Engineer: The target is a DUF6036 domain-containing protein from Rubritalea: MQNARELFESDLKIALQAASKAYDRKRFVVVGSASILASHPDAPGYLRLSADIDMFPIRRLKTETFKPGDEKVGQYSQFEVEHDFYVERVGDWTMLSQPEGWLERCVKYAIGEIEGHCLHPLDLAYNKTEAGREKDILFVAGMINEGIITSADLEKFIHNGCPHPELLEGVLKNYALVKERLRTS

The starting minibinder is: VDLDYYGKNDLQEMLASMRSDLKNDPGFNKRKARIAARFILEHLQAHEPVRSLVPDLEAIIDKYL

The two are predicted to dock like this:
Amino acid sequence: MQNARELFESDLKIALQAASKAYDRKRFVVVGSASILASHPDAPGYLRLSADIDMFPIRRLKTETFKPGDEKVGQYSQFEVEHDFYVERVGDWTMLSQPEGWLERCVKYAIGEIEGHCLHPLDLAYNKTEAGREKDILFVAGMINEGIITSADLEKFIHNGCPHPELLEGVLKNYALVKERLRTS
Amino acid sequence: VDLDYYGKNDLQEMLASMRSDLKNDPGFNKRKARIAARFILEHLQAHEPVRSLVPDLEAIIDKYL
């Protein structure tokens, strides 16, 4: 079981600076729960619990070149010992099923010349709804319950943005699970 | 993502990254991986310059997905 802690905007900064050095890249896409730190740094603590910050450099790394960087900032690294979270390098292939325009919708978080392109809250919610793990469903419901997005906006986003009709049924099934976890008004 | 902008070398590296990620992270969400694999496979089969990569992707699917 990974140890999760509440992450702050300062942790996003630390992660991007360390990743930039470790991977010799300046521009990254930040995905996963930590992408919310750019748009909603004051989100409630339970939405900021994570063991890692998921990212990939915009200019792709060749596979033979990323292991030294992973060892510097990844799981079980000295970086993790020092900061109590790690950088998870993920494959940009994980965005292939994302609604078009997601990169342009990203919230840019800049530290000098270093850039973190963090998923827009609707793209983050879509990504997690598609993934459909219990923790993903709870996170998306939390985003709605805390007013970060609305259920109406997410539902419209799913219908308008799903890139393939055959995927829509699965995403809507997972969205129904999200709706089961919403506070009633 | 529009795969039409990816050349053969880019797609080879994407597949290598996918294989490495699935091999090294047993807790990876396989649903997302299967969706991505479907999109890539459709693209490879439809485009002659990159069709030769189909066996590489099929090997990833067979072993990890």

Analyst: All structures and binding effects discussed here are computed predictions, not laboratory measurements.

Engineer: Does the binder edit p.Asp10Gly improve binding, or is it a liability?

Analyst: It greatly improves predicted binding and becomes the running best. In helix 1, Asp10 grazes target Arg60, while glycine grazes target Arg59. Binder Glu13 gains a salt bridge to that Arg59, and binder Ile35 meets target Glu166. Removing the side chain may let the helix settle better.

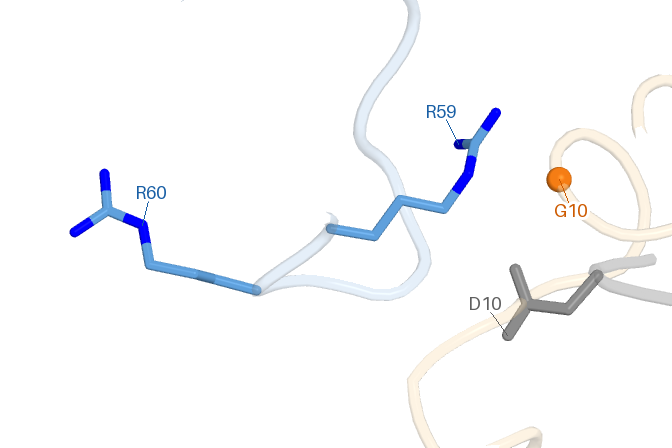
Binder edit p.Asp10Gly, old residue gray and new orange, with target Arg59 and Arg60 in blue. In every panel, a dashed line is a polar contact in that particular model; only those that persist from model to model count as bonds in the text.

Engineer: Does binding survive p.Asn9Glu with p.Lys32Leu intact?

Analyst: No, predicted binding weakens sharply. Binder position 9 loses its faint contacts, and the pose shifts. In helix 2, Leu32 rests against target Glu130 and Ala131 but cannot keep lysine's salt bridge to that glutamate. The lost charge may matter, though neither edit is isolated.

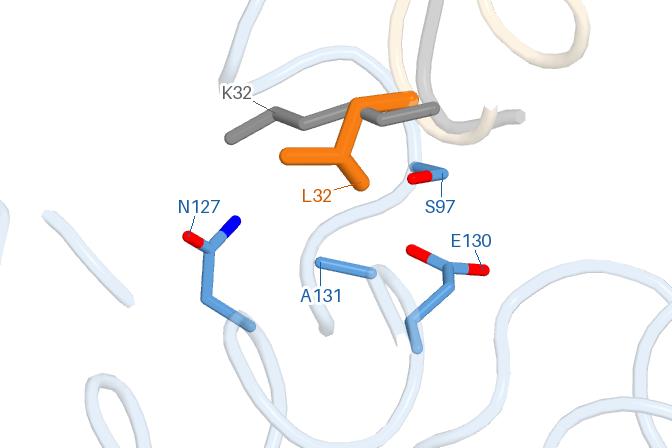
Edit p.Lys32Leu with target Glu130 and Ala131, the old binder overlaid on the new pose.

Engineer: Could p.Met18Phe boost affinity for the target?

Analyst: No, it is predicted to reduce binding. Both side chains reach from helix 1 to target Trp93, but in the mutant binder Phe28 loses that tryptophan while binder Asp21 packs against it. The rigid ring may crowd a spot that flexible methionine fits.

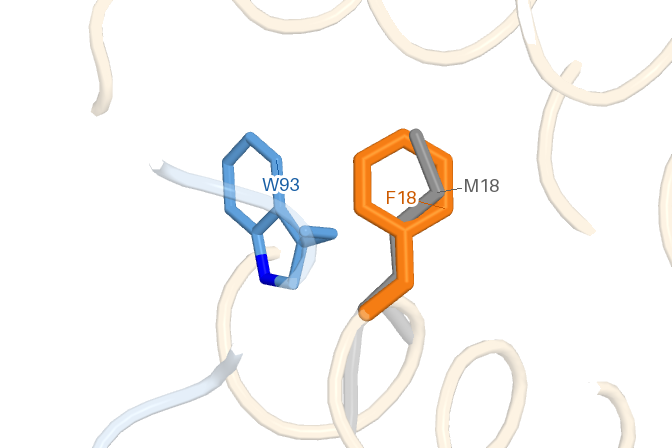
Edit p.Met18Phe with target Trp93.

Engineer: Would ordering p.Glu13Ala with p.Leu22Lys give me a better binder than I have now?

Analyst: No, a far worse one, by prediction. In the running best, binder Glu13 pairs with target Arg59 and binder Leu22 brushes target Trp93. The mutant cannot be placed reliably, so its contacts are unknown. Losing a salt bridge and charging a hydrophobic position could both hurt.

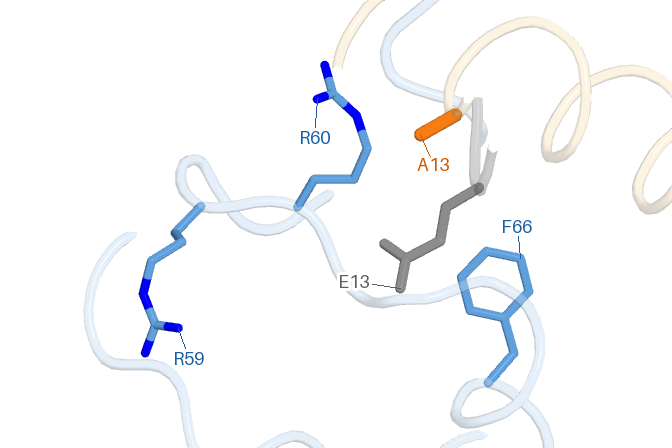
Edit p.Glu13Ala with target Arg59, Arg60 and Phe66.

Engineer: Is the mutant with p.Tyr6Asp and p.Lys32Asn better, worse or a tie?

Analyst: Worse, as modelled. Binder loop residue Tyr6 lies against target Arg59 and hydrogen-bonds to target Asp92, whereas aspartate only skims target Lys62. Binder Asn32, short and neutral, loses the salt bridge to target Glu130. The pose shifts, also breaking bridges to target Arg59 and Arg133. Either edit could be responsible.

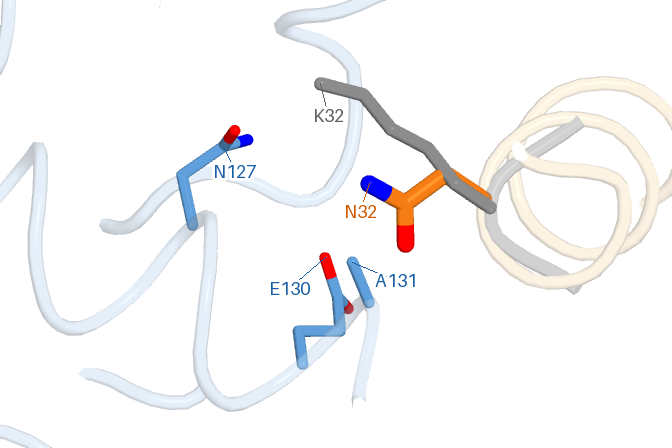
Edit p.Lys32Asn with target Glu130 and Ala131, the old binder overlaid on the new pose.

Engineer: Does p.Ile35Thr with p.Arg38Asp improve binding, or is it a liability?

Analyst: It's a large predicted liability. In helix 2, Ile35 covers target His164, Glu166 and Leu167; smaller, polar threonine keeps only the leucine. Binder Arg38 forms a salt bridge with target Glu166, whereas aspartate has no lasting contact and may be repelled. The binder also shifts.

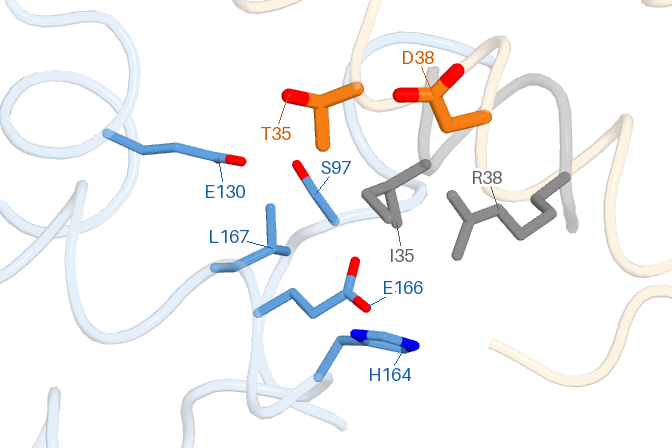
Edits p.Ile35Thr and p.Arg38Asp with target His164, Glu166 and Leu167.

Engineer: Does binding survive p.Leu3Arg intact?

Analyst: No, it is predicted to weaken greatly. Binder loop residue Leu3 sits against target Leu96, but arginine finds no stable partner. The pose moves, and binder Val1 leaves target Asp92, Met95 and Leu96. A hydrophobic side chain here probably anchors the binder's N-terminus.

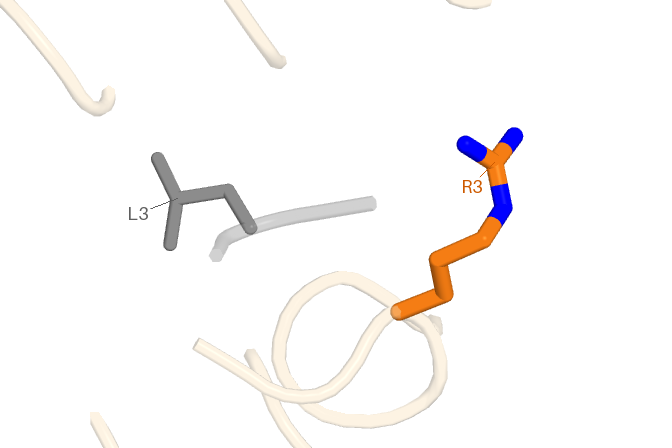
Edit p.Leu3Arg, the old binder overlaid on the new pose, with no target residue close enough to draw.

Engineer: Could p.Leu22Ile boost affinity?

Analyst: No, computed binding falls steeply. Binder Leu22 only brushes target Trp93, and isoleucine loses that touch, which hardly explains so large a drop. As with p.Met18Phe, binder Phe28 leaves the tryptophan and binder Asp21 packs against it, so branching near the backbone may disturb the surrounding packing.

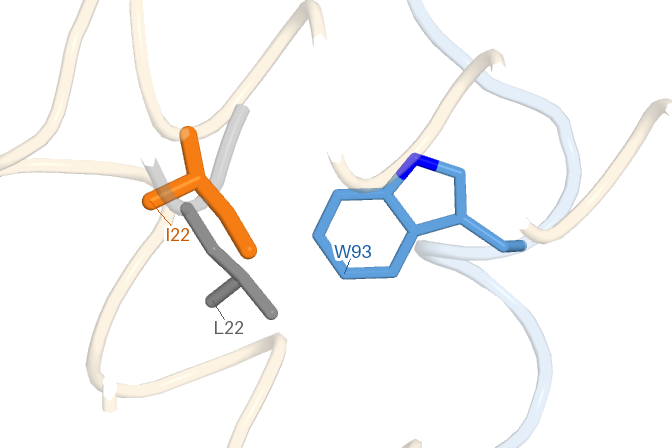
Edit p.Leu22Ile with target Trp93.

Engineer: Would ordering p.Gly7Glu with p.Ser17Leu give me a better binder?

Analyst: No, a much worse one is expected. Binder position 7 loses its light touch on target Lys62. In helix 1, Ser17 skims target Gly91 and Trp93, while leucine presses against target Phe66 and Gly91. The pose shifts, costing binder Val1 and Tyr6 contacts. Added bulk or lost loop flexibility could explain it.

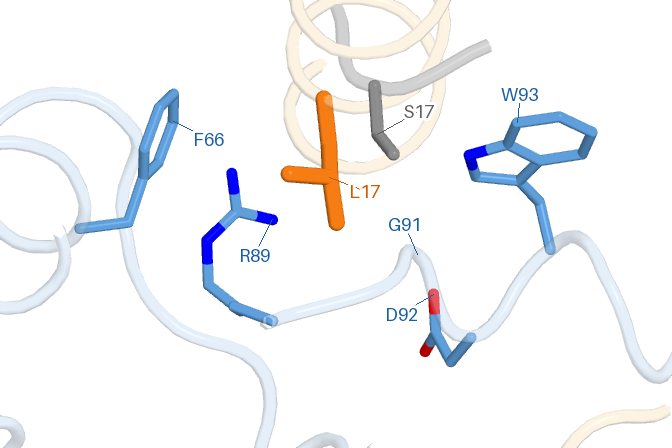
Edit p.Ser17Leu with target Phe66, Gly91 and Trp93.

Engineer: Tag the p.Ser17Phe mutant as better, worse or a tie.

Analyst: Worse, by a wide predicted margin. Unlike serine, the ring reaches target Leu61, Phe66 and Arg89, but the binder moves and its Glu13 loses the bridge to target Arg59. This lone edit suggests that bulk at position 17 displaces the binder despite adding local contacts.

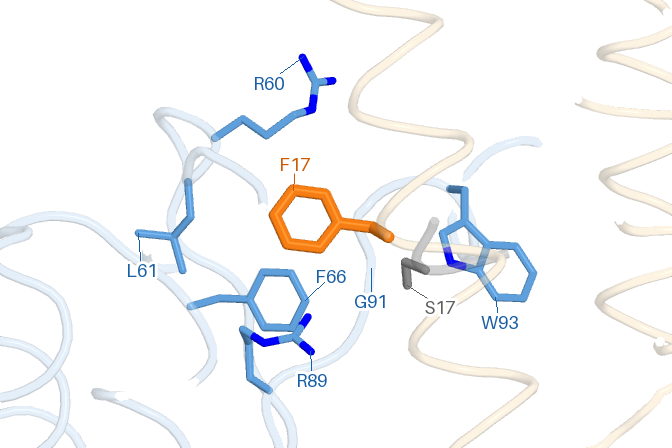
Edit p.Ser17Phe with target Leu61, Phe66 and Arg89.

Engineer: Does p.Phe39Ile with p.Pro49Glu improve binding, or is it a liability?

Analyst: It improves predicted binding, and both edits join the running best. In helix 2, Ile39 keeps phenylalanine's contact with target Leu96 but gives up target His164. Binder loop residue Pro49 has no steady partner, while glutamate forms a salt bridge with target Lys62. That charge pairing may help, though the credit cannot be separated.

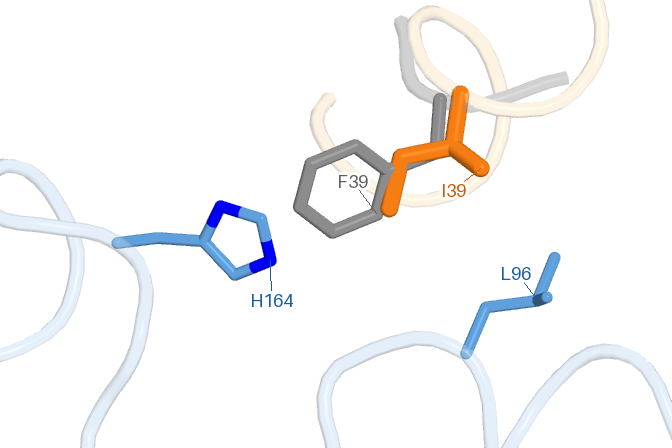
Edit p.Phe39Ile with target Leu96 and His164.

Engineer: Does binding survive p.Phe28Ile with p.Arg31Met intact?

Analyst: Yes, and it is predicted to improve, so both are carried forward. In the binder's loop, Ile28 keeps target Trp93 but releases target Thr94. In helix 2, Met31 packs against target Glu166 and Leu167, which arginine scarcely reaches, while binder Ile35 leaves that glutamate. Methionine may suit the leucine better, but either edit could supply the gain.

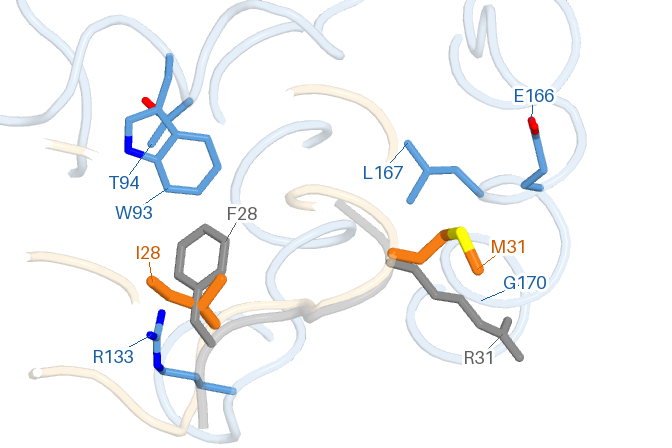
Edits p.Phe28Ile and p.Arg31Met with target Trp93, Thr94, Glu166 and Leu167.

Engineer: Could p.Val1Tyr with p.Asp25Glu boost affinity?

Analyst: No, modelled binding drops greatly. Binder Val1 nestles among target Phe56, Asp92, Met95 and Leu96; tyrosine keeps only the phenylalanine and adds target Trp102. Binder Asp25 pairs with target Arg133, whereas the longer glutamate lands near the like charge of target Glu88. Binder Tyr5 also loses its packing. Either replacement may be too large.

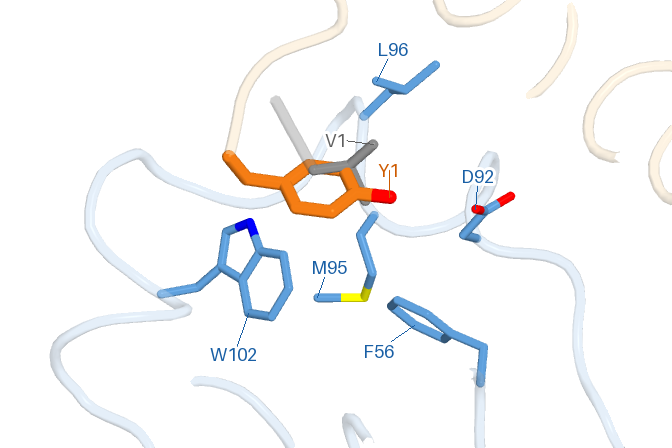
Edit p.Val1Tyr with target Phe56, Met95, Leu96 and Trp102.

Engineer: Would ordering p.Tyr6Gln with p.Lys32Thr give me a better binder?

Analyst: No, a worse one is predicted. Binder Gln6 preserves the hydrogen bond to target Asp92 but lacks the ring's packing. Binder Thr32 hydrogen-bonds to target Glu130, losing lysine's salt bridge there and its bond to the backbone of target Thr94. New backbone bonds involving binder Asp4 and Tyr5 apparently do not compensate.

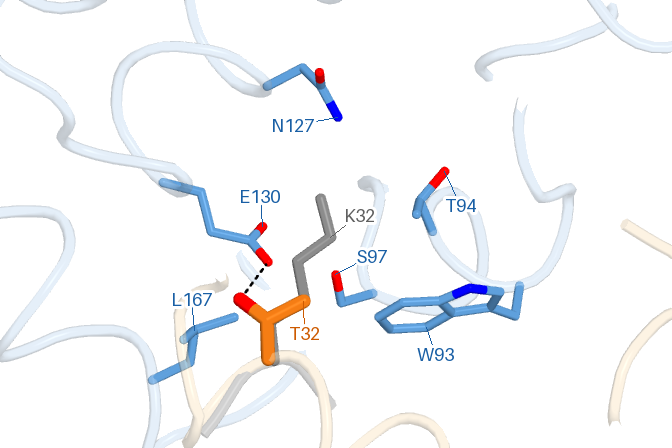
Edit p.Lys32Thr with target Thr94 and Glu130.

Engineer: Is p.Gly7Arg with p.Lys32Leu better, worse or a tie?

Analyst: Far worse, as computed. In the running best, binder Gly7 hydrogen-bonds backbone to backbone with target Lys62, and binder Lys32 holds target Thr94 and Glu130. No trustworthy pose emerges for the mutant. Arginine may restrict the loop, and leucine cannot make lysine's polar bonds, but the cause is uncertain.

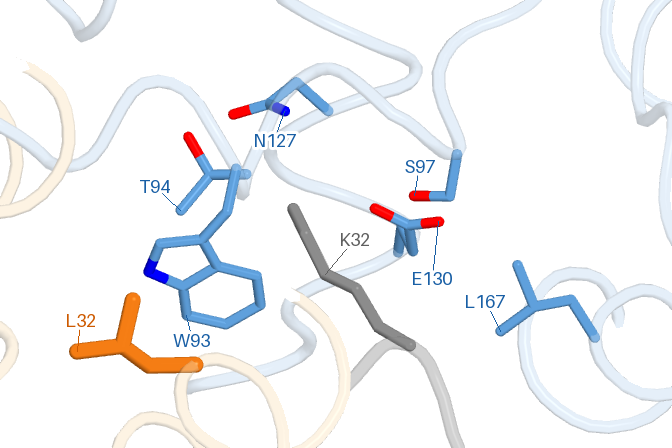
Edit p.Lys32Leu with target Thr94 and Glu130, the mutant overlaid on the earlier design's pose.

Engineer: Which design ranks highest overall?

Analyst: The one carrying p.Asp10Gly, p.Phe28Ile, p.Arg31Met, p.Phe39Ile and p.Pro49Glu. It ranks far above the start, with a confidently predicted interface.

Its sequence is: VDLDYYGKNGLQEMLASMRSDLKNDPGINKMKARIAARIILEHLQAHEEVRSLVPDLEAIIDKYL

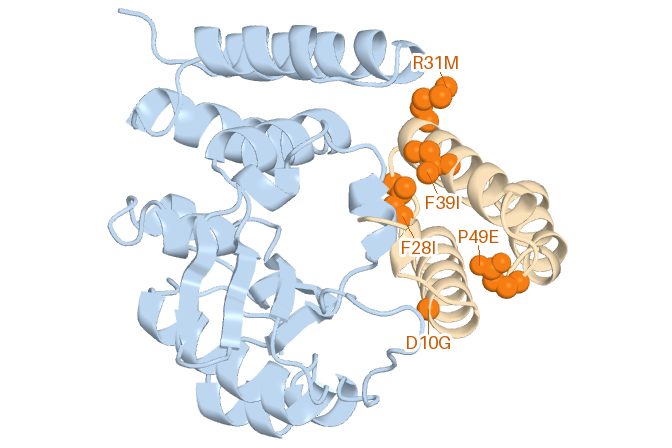
The final complex, target pale blue and binder pale orange, with side chains that differ from the start as orange spheres.

Engineer: What does this target want from a binder?

Analyst: The predictions favor hydrophobic cover for target Trp93, from binder Met14, Met18, Ile28, Ala33 and Ala36; for target Leu96, from binder Val1, Leu3, Ile39 and Ile40; and for target Leu167, from binder Met31 and Ile35.

Around that core they favor complementary charges: binder Glu13, Asp25, Lys32, Arg38 and Glu49 meet target Arg59, Arg133, Glu130, Glu166 and Lys62, respectively. Binder Tyr6 and Asp21 add hydrogen bonds to target Asp92 and Trp93. Many of these preferences rest on paired edits or contacts alone.

Single edits give the clearest predictions for the binder: use glycine rather than aspartate at 10, keep leucine rather than isoleucine at 22, and avoid arginine at 3 and phenylalanine at 17 or 18.